# Design review: a nanobody against a Streptacidiphilus PRC-barrel protein

The starting design is a nanobody (VHH) that sits on a PRC-barrel domain-containing protein from Streptacidiphilus, holding it mainly through CDR2 and CDR3. Every structure here, and every reported gain, loss or neutral effect, is a computational estimate rather than a measurement.

Target: MSHRLWSYPSDSAVVAGEDVTGYRVEAADGPVGHVEAVLDRDERRCLIVDTGTWILGRRVVVPAGTVARVDCAAKAVHVALTRDQIKGAPAFERDDDFWTTLGRYYGAFPGFGPML

Starting nanobody: EVQLVESGGGTVQPGGSLRLSCEVSGTDFDKFSNGWDRQAPGKQRELVATISRFGVPGYADSVKGRFAISRDKDKNTVYLEMNNLKPEDTAVYYCDVREWDAESLEVPRSWGQGTQVTVSS

A model of the two together, with the target as the first chain:
Amino acid sequence: MSHRLWSYPSDSAVVAGEDVTGYRVEAADGPVGHVEAVLDRDERRCLIVDTGTWILGRRVVVPAGTVARVDCAAKAVHVALTRDQIKGAPAFERDDDFWTTLGRYYGAFPGFGPML
Amino acid sequence: EVQLVESGGGTVQPGGSLRLSCEVSGTDFDKFSNGWDRQAPGKQRELVATISRFGVPGYADSVKGRFAISRDKDKNTVYLEMNNLKPEDTAVYYCDVREWDAESLEVPRSWGQGTQVTVSS
């Protein structure tokens, strides 16, 4: 259950090898930004998203499990989150606690399993 | 070593326009994003515009619709076109190179010495 947060859906174009770097990212309620990087870090897969004008100068981490679909024709990644959920995530900090804190934050949403 | 040389600053009247340029050398221009910051006397440095390595711009609310950031890959140059300038735009403007570090998600920043923009009535 908790592993689902950091894993793409099995039918995702990312699992099929599509490079989504540069794709625009769409939340349920509007745009988020563009994919800056695709990371796989200690079995935690995620997208790093440049938020452009929305949160100027910020990068946000979008866990792989929140990716609802990839539209390769439109060059868009659709995520099962709202803009407020993304904006409310812990700010990046350069320490080991950040990834645990981020996992607890997103893991508290329905569908991503218990915190234990 | 990354080197950045800003130019194009000057003094203009309110409503005027300037085009700032930033020539970047000593790095692979295609791998990095860029930005422009500004700092007015007695104020904190603020980010005013960014452009991703994929050409996607972003702007601070205070400059939206008036400033335009762009990149010329062939000239390794970042531009900031500033239109309808206001006295509150008076500042030293700095361009930067934003390097990615996937391990930290922070981008070590290098920037130039700055170019003065003065908007006086």

Numbering runs sequentially along each chain and follows no antibody scheme. In CDR2, Phe54 rests on the target's Thr21 and Gly22, and Val56 on its His34. Framework Leu47 joins Thr50 against the target's Leu56. In CDR3, Trp100 and Leu105 cover a largely hydrophobic patch that includes the target's Leu39, Ile48, Phe92 and Trp99.

Mutations are always in the binder, and each mutant is compared with the parent sequence, the best design up to that point.

## Met54, Leu102, Arg104 and Phe105

This mutant has methionine in place of Phe54, leucine in place of Ala102, arginine in place of Ser104 and phenylalanine in place of Leu105. Phe54 and Leu105 make the contacts just described, while Ala102 grazes the target's Leu39 and Arg41, and Ser104 its Phe92 and Arg94.

The mutant is predicted to bind far less tightly than the parent sequence. No reliable complex emerges. Enlarging three nearby CDR3 residues may crowd the patch, but no single mutation can be blamed.

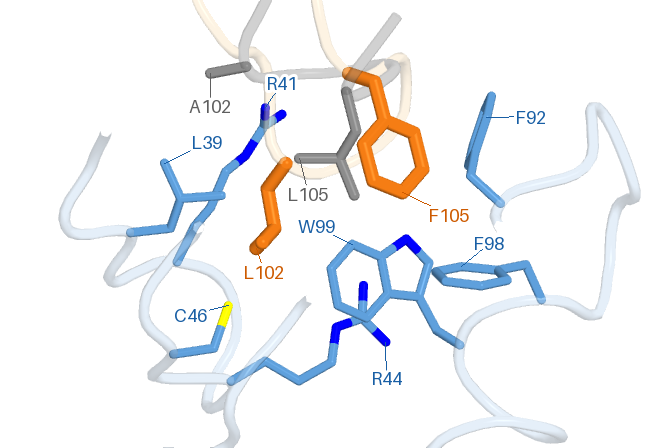
Phenylalanine in place of Leu105 and leucine in place of Ala102, near target Leu39, Arg41, Phe92 and Trp99, with old side chains gray, new ones orange and target residues blue. Each close-up shows one of several predicted models, with close polar atoms joined by dashes; a bond that most other predictions lack is treated as absent in the text.

## Gly56

Here glycine stands in place of Val56, which packs against the target's His34.

Applied to the parent sequence, this mutation is predicted to disfavor binding strongly, leaving the binder without a dependable placement. Glycine probably both removes the cover over the histidine and loosens CDR2.

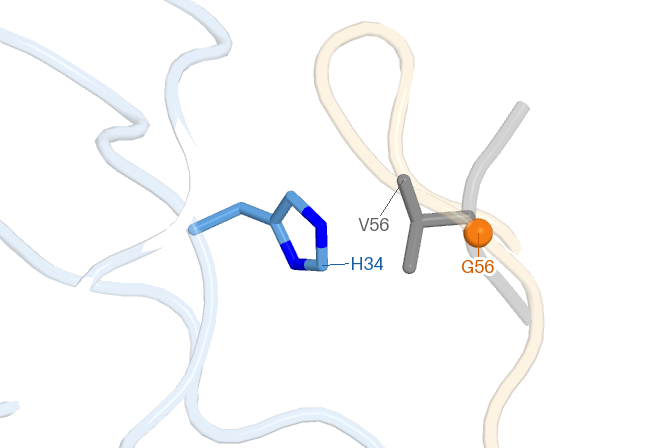
Glycine in place of Val56, overlaid on the parent's pose beside target His34.

## Leu57

Leucine goes in place of Pro57, which only brushes the target's Thr53.

The modelled complex is about equally stable, and the parent sequence stays. Leucine merely skims the target's Gly52 and Thr53, so this position seems peripheral.

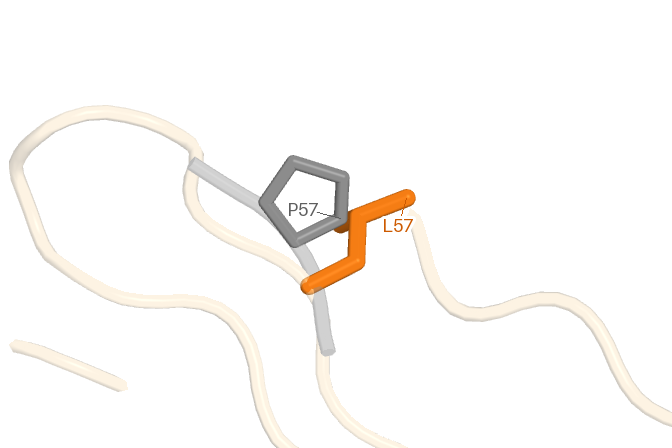
Leucine in place of Pro57, with no target residue near enough to draw.

## Tyr53, His59, Gly104 and Tyr105

The mutations are tyrosine in place of Arg53, histidine in place of Tyr59, glycine in place of Ser104 and tyrosine in place of Leu105. Arg53 hydrogen-bonds to the backbone of the target's Glu36, and the Tyr59 backbone to its Thr53. Ser104 lies at the rim of the patch that Leu105 fills.

Introducing them sharply lowers predicted affinity, and the complex cannot be modelled with confidence. An aromatic ring at 105 is again a suspect, as is the loss of Arg53, but neither is tested alone.

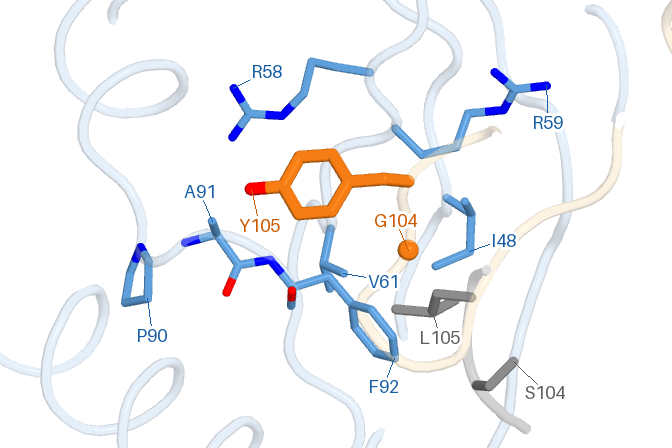
Tyrosine in place of Leu105 and glycine in place of Ser104, overlaid on the parent's pose with target Ile48, Arg59 and Phe92.

## Phe100, Val102, Tyr107 and Asp109

This mutant has phenylalanine in place of Trp100, valine in place of Ala102, tyrosine in place of Val107 and aspartate in place of Arg109. Trp100 hydrogen-bonds to the target's Glu36 and packs on it, Ile48 and Arg59. Ala102 makes only glancing contact, and Val107 and Arg109 none that persists.

The mutant shows better predicted binding and becomes the parent sequence. Phe100 lies on the target's Ile48 and Phe92, while Tyr107 packs against and hydrogen-bonds to its Arg59. Val102 grazes the target's Ala37 and Leu39, and Asp109 has no steady partner. The two rings may cover this surface better than one tryptophan, though the gain belongs to the whole set.

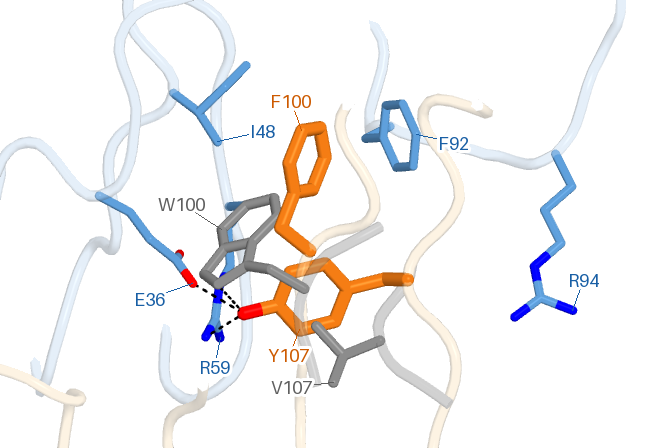
Phenylalanine in place of Trp100 and tyrosine in place of Val107, among target Glu36, Ile48, Arg59 and Phe92.

## Pro54, Asp59, Gln104 and Ile107

Next come proline in place of Phe54, aspartate in place of Tyr59, glutamine in place of Ser104 and isoleucine in place of Tyr107. The outgoing residues contact the target at Thr21 and Gly22, at Thr53, lightly at Arg41, and at Arg59, respectively.

This binder should bind about as avidly as the parent sequence, by prediction, and is not kept. Ile107 and Gln104 have no steady contacts, and Asp59 loses the backbone hydrogen bond. Pro54, however, keeps the old packing and adds the target's Glu36, which Arg53 also engages, while Ser52 meets the target's Asp50. Gains in CDR2 may offset the losses.

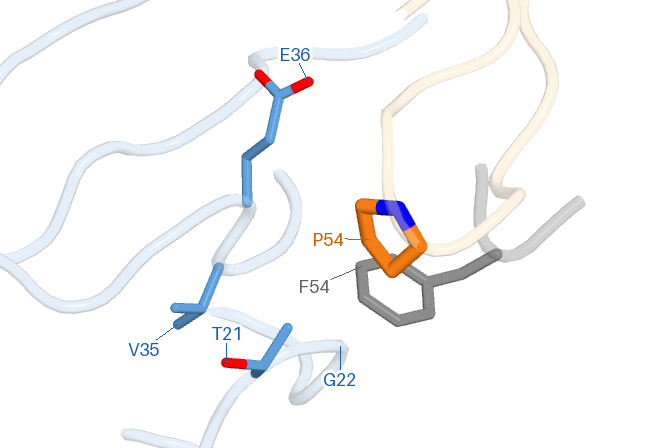
Proline in place of Phe54, near target Thr21, Gly22 and Glu36.

## Asp33, Asp50, Phe59 and Ser105

Aspartate goes in place of both Ser33 and Thr50, phenylalanine in place of Tyr59 and serine in place of Leu105. Ser33 hydrogen-bonds to the target's Arg59, Thr50 packs on its Leu56, and Tyr59 bonds to its Thr53. Leu105 now touches the target's Leu39, Arg41, Phe92 and Trp99.

The mutant is expected to bind far less tightly, and no convincing arrangement is found. A charge against the target's Leu56 and a small polar residue on the hydrophobic patch are both plausible causes.

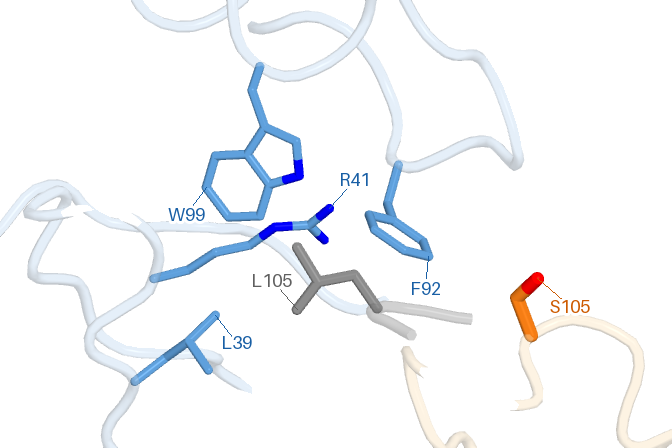
Serine in place of Leu105, overlaid on the parent's pose with target Leu39, Arg41, Phe92 and Trp99.

## Val32, Gln56, Val105 and Ile108

This mutant has valine in place of Phe32, glutamine in place of Val56, valine in place of Leu105 and isoleucine in place of Pro108. Val56 rests on the target's His34 and Leu105 on the patch, while the other two lack steady contacts.

Together these mutations are predicted to favor binding, and all are carried forward. Gln56 and Val105 keep their predecessors' partners, Val32 and Ile108 gain none, and Tyr107 loses its hydrogen bond to the target's Arg59. The contacts do not explain the gain.

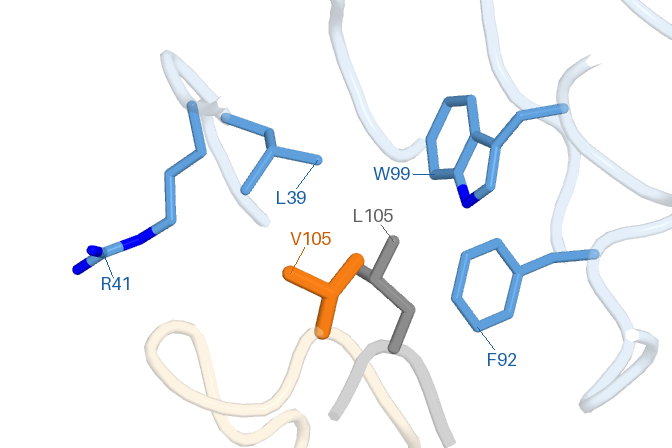
Valine in place of Leu105, against target Leu39, Arg41, Phe92 and Trp99.

## Ser30

Serine goes in place of Asp30, a CDR1 residue with no lasting target contact.

The computed stability of the complex is about the same, so the parent sequence stands. Serine finds no partner either, which probably explains why the lost charge matters little.

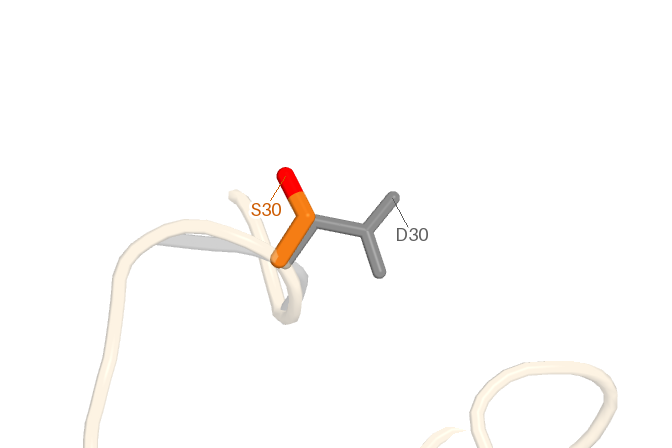
Serine in place of Asp30, with no target residue within drawing range.

## Tyr99

This mutant has tyrosine in place of Glu99, which does not steadily touch the target.

The binder roughly keeps its predicted affinity, and the mutation is set aside. Tyr99 grazes the target's Glu36, but Phe100 loses its packing on the target's Ala37, and Tyr107 a hydrogen bond to that same Glu36. Any benefit may be cancelled by these shifts.

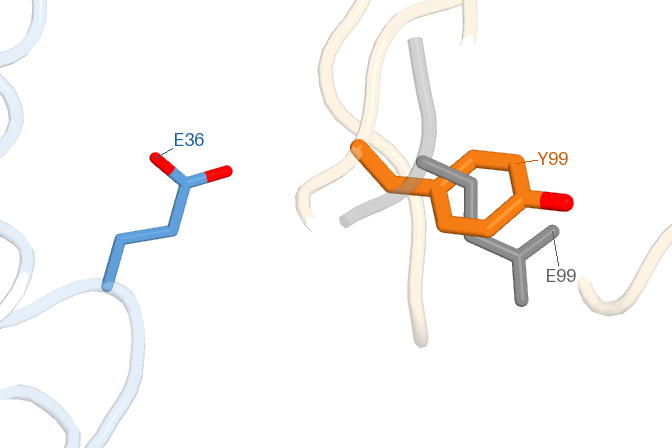
Tyrosine in place of Glu99, near target Glu36.

## Glu102

Glutamate goes in place of Val102, whose backbone now hydrogen-bonds to the target's Arg41.

Predicted binding is essentially unchanged, and valine stays. Glu102 only brushes the arginine, without the backbone bond or a salt bridge. A nearby opposite charge apparently is not enough.

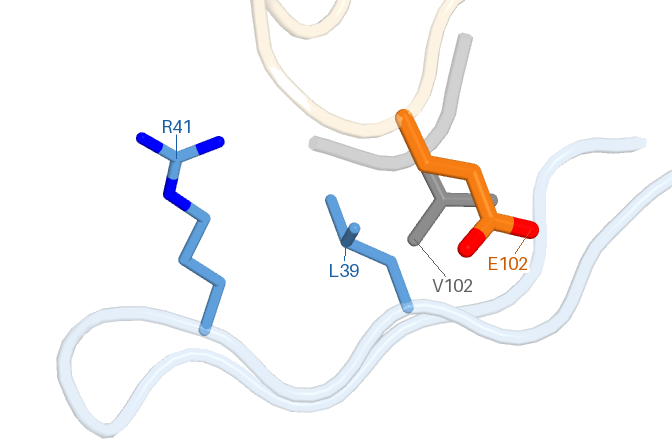
Glutamate in place of Val102, beside target Leu39 and Arg41.

## Phe59

Here phenylalanine stands alone in place of Tyr59, whose backbone hydrogen-bonds to the target's Thr53.

The mutant is expected to bind about as avidly as the parent sequence, which is retained. The bond survives, as suits a main-chain contact, so the hydroxyl looks dispensable.

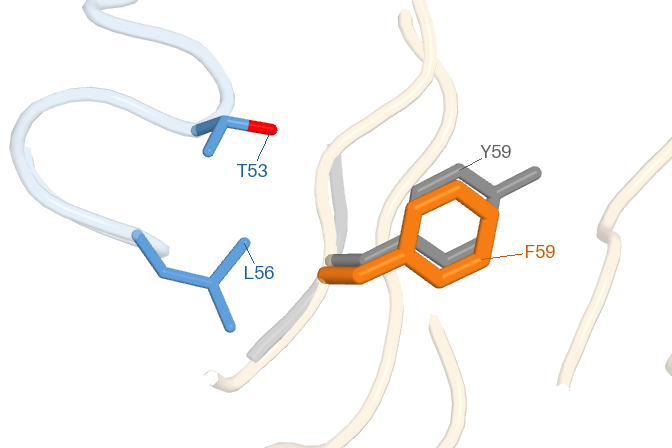
Phenylalanine in place of Tyr59, near target Thr53 and Leu56.

## Tyr98

Tyrosine goes in place of Arg98, which hydrogen-bonds to the backbone of the target's Gly57 but sits close to its like-charged Arg59.

The mutant is predicted to bind more tightly and becomes the parent sequence. Tyr98 hydrogen-bonds to the target's Asp50, Arg53 gains a salt bridge with its Glu36, and Gln56 a hydrogen bond to its His34. Ser33, Tyr59 and Tyr107 lose their hydrogen bonds to the target's Arg59, Thr53 and Glu36, respectively. Relieving the repulsion while gaining a polar partner likely outweighs those losses.

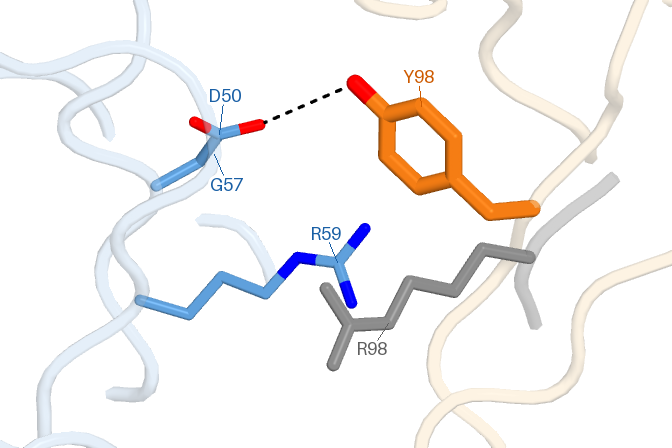
Tyrosine in place of Arg98, among target Asp50, Gly57 and Arg59.

## Gly57, Ile59, Tyr100 and Pro107

The mutations are glycine in place of Pro57, isoleucine in place of Tyr59, tyrosine in place of Phe100 and proline in place of Tyr107. The first two positions touch the target only lightly. Phe100 and Tyr107 both pack on the target's Glu36, Ile48 and Phe92, with the former also reaching Ala37 and the latter Arg59.

This set is computed to disfavor binding heavily, and it yields no trustworthy pose. Proline removes a well-packed ring and may distort CDR3, while a hydroxyl at 100 may be hard to bury. Their effects cannot be separated.

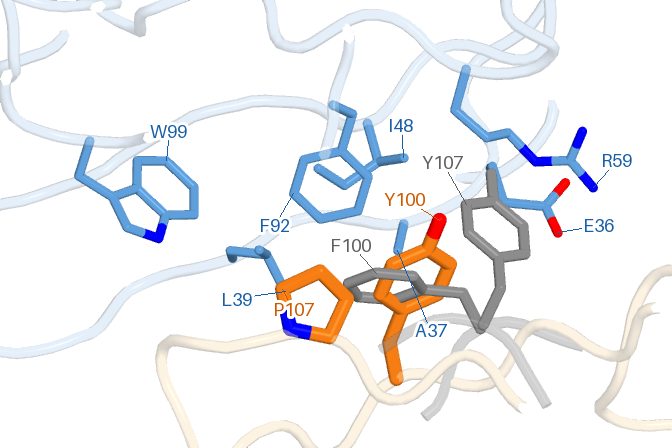
Tyrosine in place of Phe100 and proline in place of Tyr107, near target Glu36, Ile48, Arg59 and Phe92.

## Asp52, Val100, His103 and Ile107

This mutant has aspartate in place of Ser52, valine in place of Phe100, histidine in place of Glu103 and isoleucine in place of Tyr107. Ser52 grazes the target's His34, the Glu103 backbone bonds to its Arg41, and the two rings cover its Ile48 and Phe92.

The complex is predicted to be far less stable, with no well-defined docking. Ile107 was tolerated in an earlier combination, so losing both rings, now that Tyr107 packs more widely, is a likelier explanation. Asp52 and His103 may also contribute.

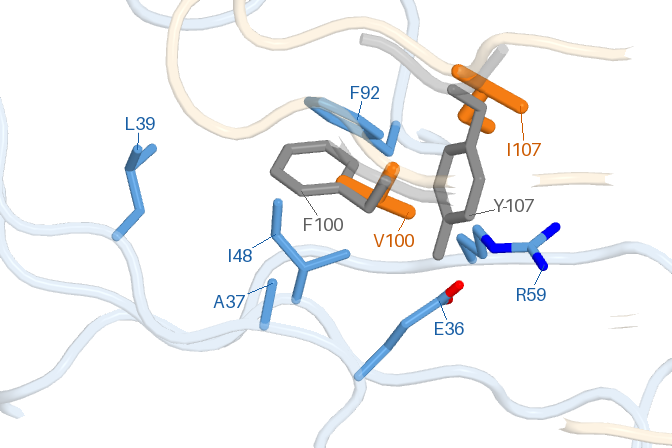
Valine in place of Phe100 and isoleucine in place of Tyr107, near target Ala37, Ile48, Arg59 and Phe92.

## Tyr99 beside Tyr98

Tyrosine again goes in place of Glu99, which still lacks a steady contact, this time in a parent sequence carrying Tyr98.

Introducing it raises predicted affinity, and it is kept. Tyr99 again only grazes the target's Glu36, but the Phe100 backbone gains a hydrogen bond to that residue. Since the same mutation was neutral before, it probably acts through loop positioning that depends on its neighbor.

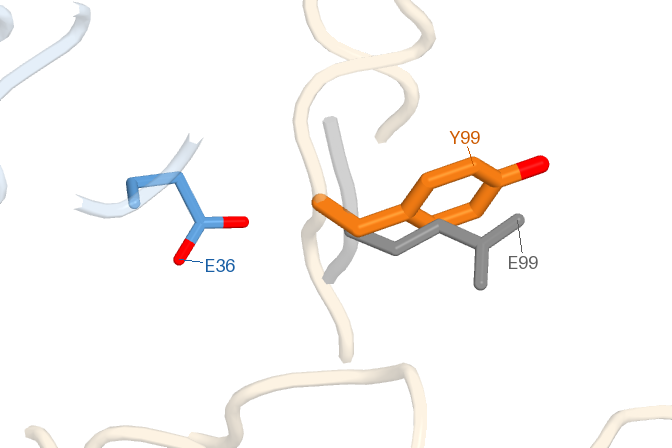
Tyrosine in place of Glu99, with target Glu36 alongside.

## The resulting design and what the target favors

That mutant is the best overall, with a confidently modelled interface and far better predicted binding than the start. It carries Val32, Gln56, Tyr98, Tyr99, Phe100, Val102, Val105, Tyr107, Ile108 and Asp109.

Final nanobody: EVQLVESGGGTVQPGGSLRLSCEVSGTDFDKVSNGWDRQAPGKQRELVATISRFGQPGYADSVKGRFAISRDKDKNTVYLEMNNLKPEDTAVYYCDVYYFDVESVEYIDSWGQGTQVTVSS

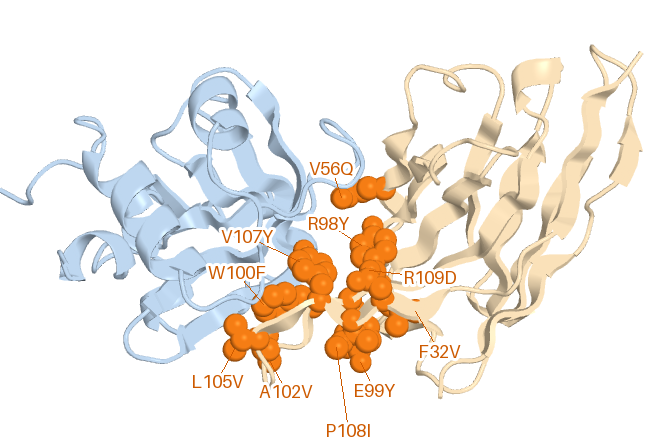
The whole final complex, with the target pale blue, the binder pale orange and side chains that differ from the start as orange spheres.

The predictions favor aromatic rings at binder positions 100 and 107 over the target's Ile48 and Phe92, and a compact aliphatic residue at 105 against its Leu39 and Arg41. These preferences come from combined mutations. Single mutations support tyrosine at 98, facing the target's Asp50, and then tyrosine at 99. They also support a side chain at 56 that covers the target's His34, as valine and glutamine both do.

Around this core, the final model pairs binder Arg53, Glu106 and Asp109 with the target's Glu36, Arg94 and Arg59, respectively. The backbone at 102 and 103 holds the target's Arg41, Leu47 and Thr50 cover its Leu56, and Phe54 covers its Thr21 and Gly22. Binder positions 30, 57, 59 and 102 each tolerate a substitution without predicted gain.

The predictions argue against glycine at 56 and a positive charge at 98 beside the target's Arg59. Less directly, they discourage aromatic or small polar residues at 105, and removing both rings at 100 and 107 together.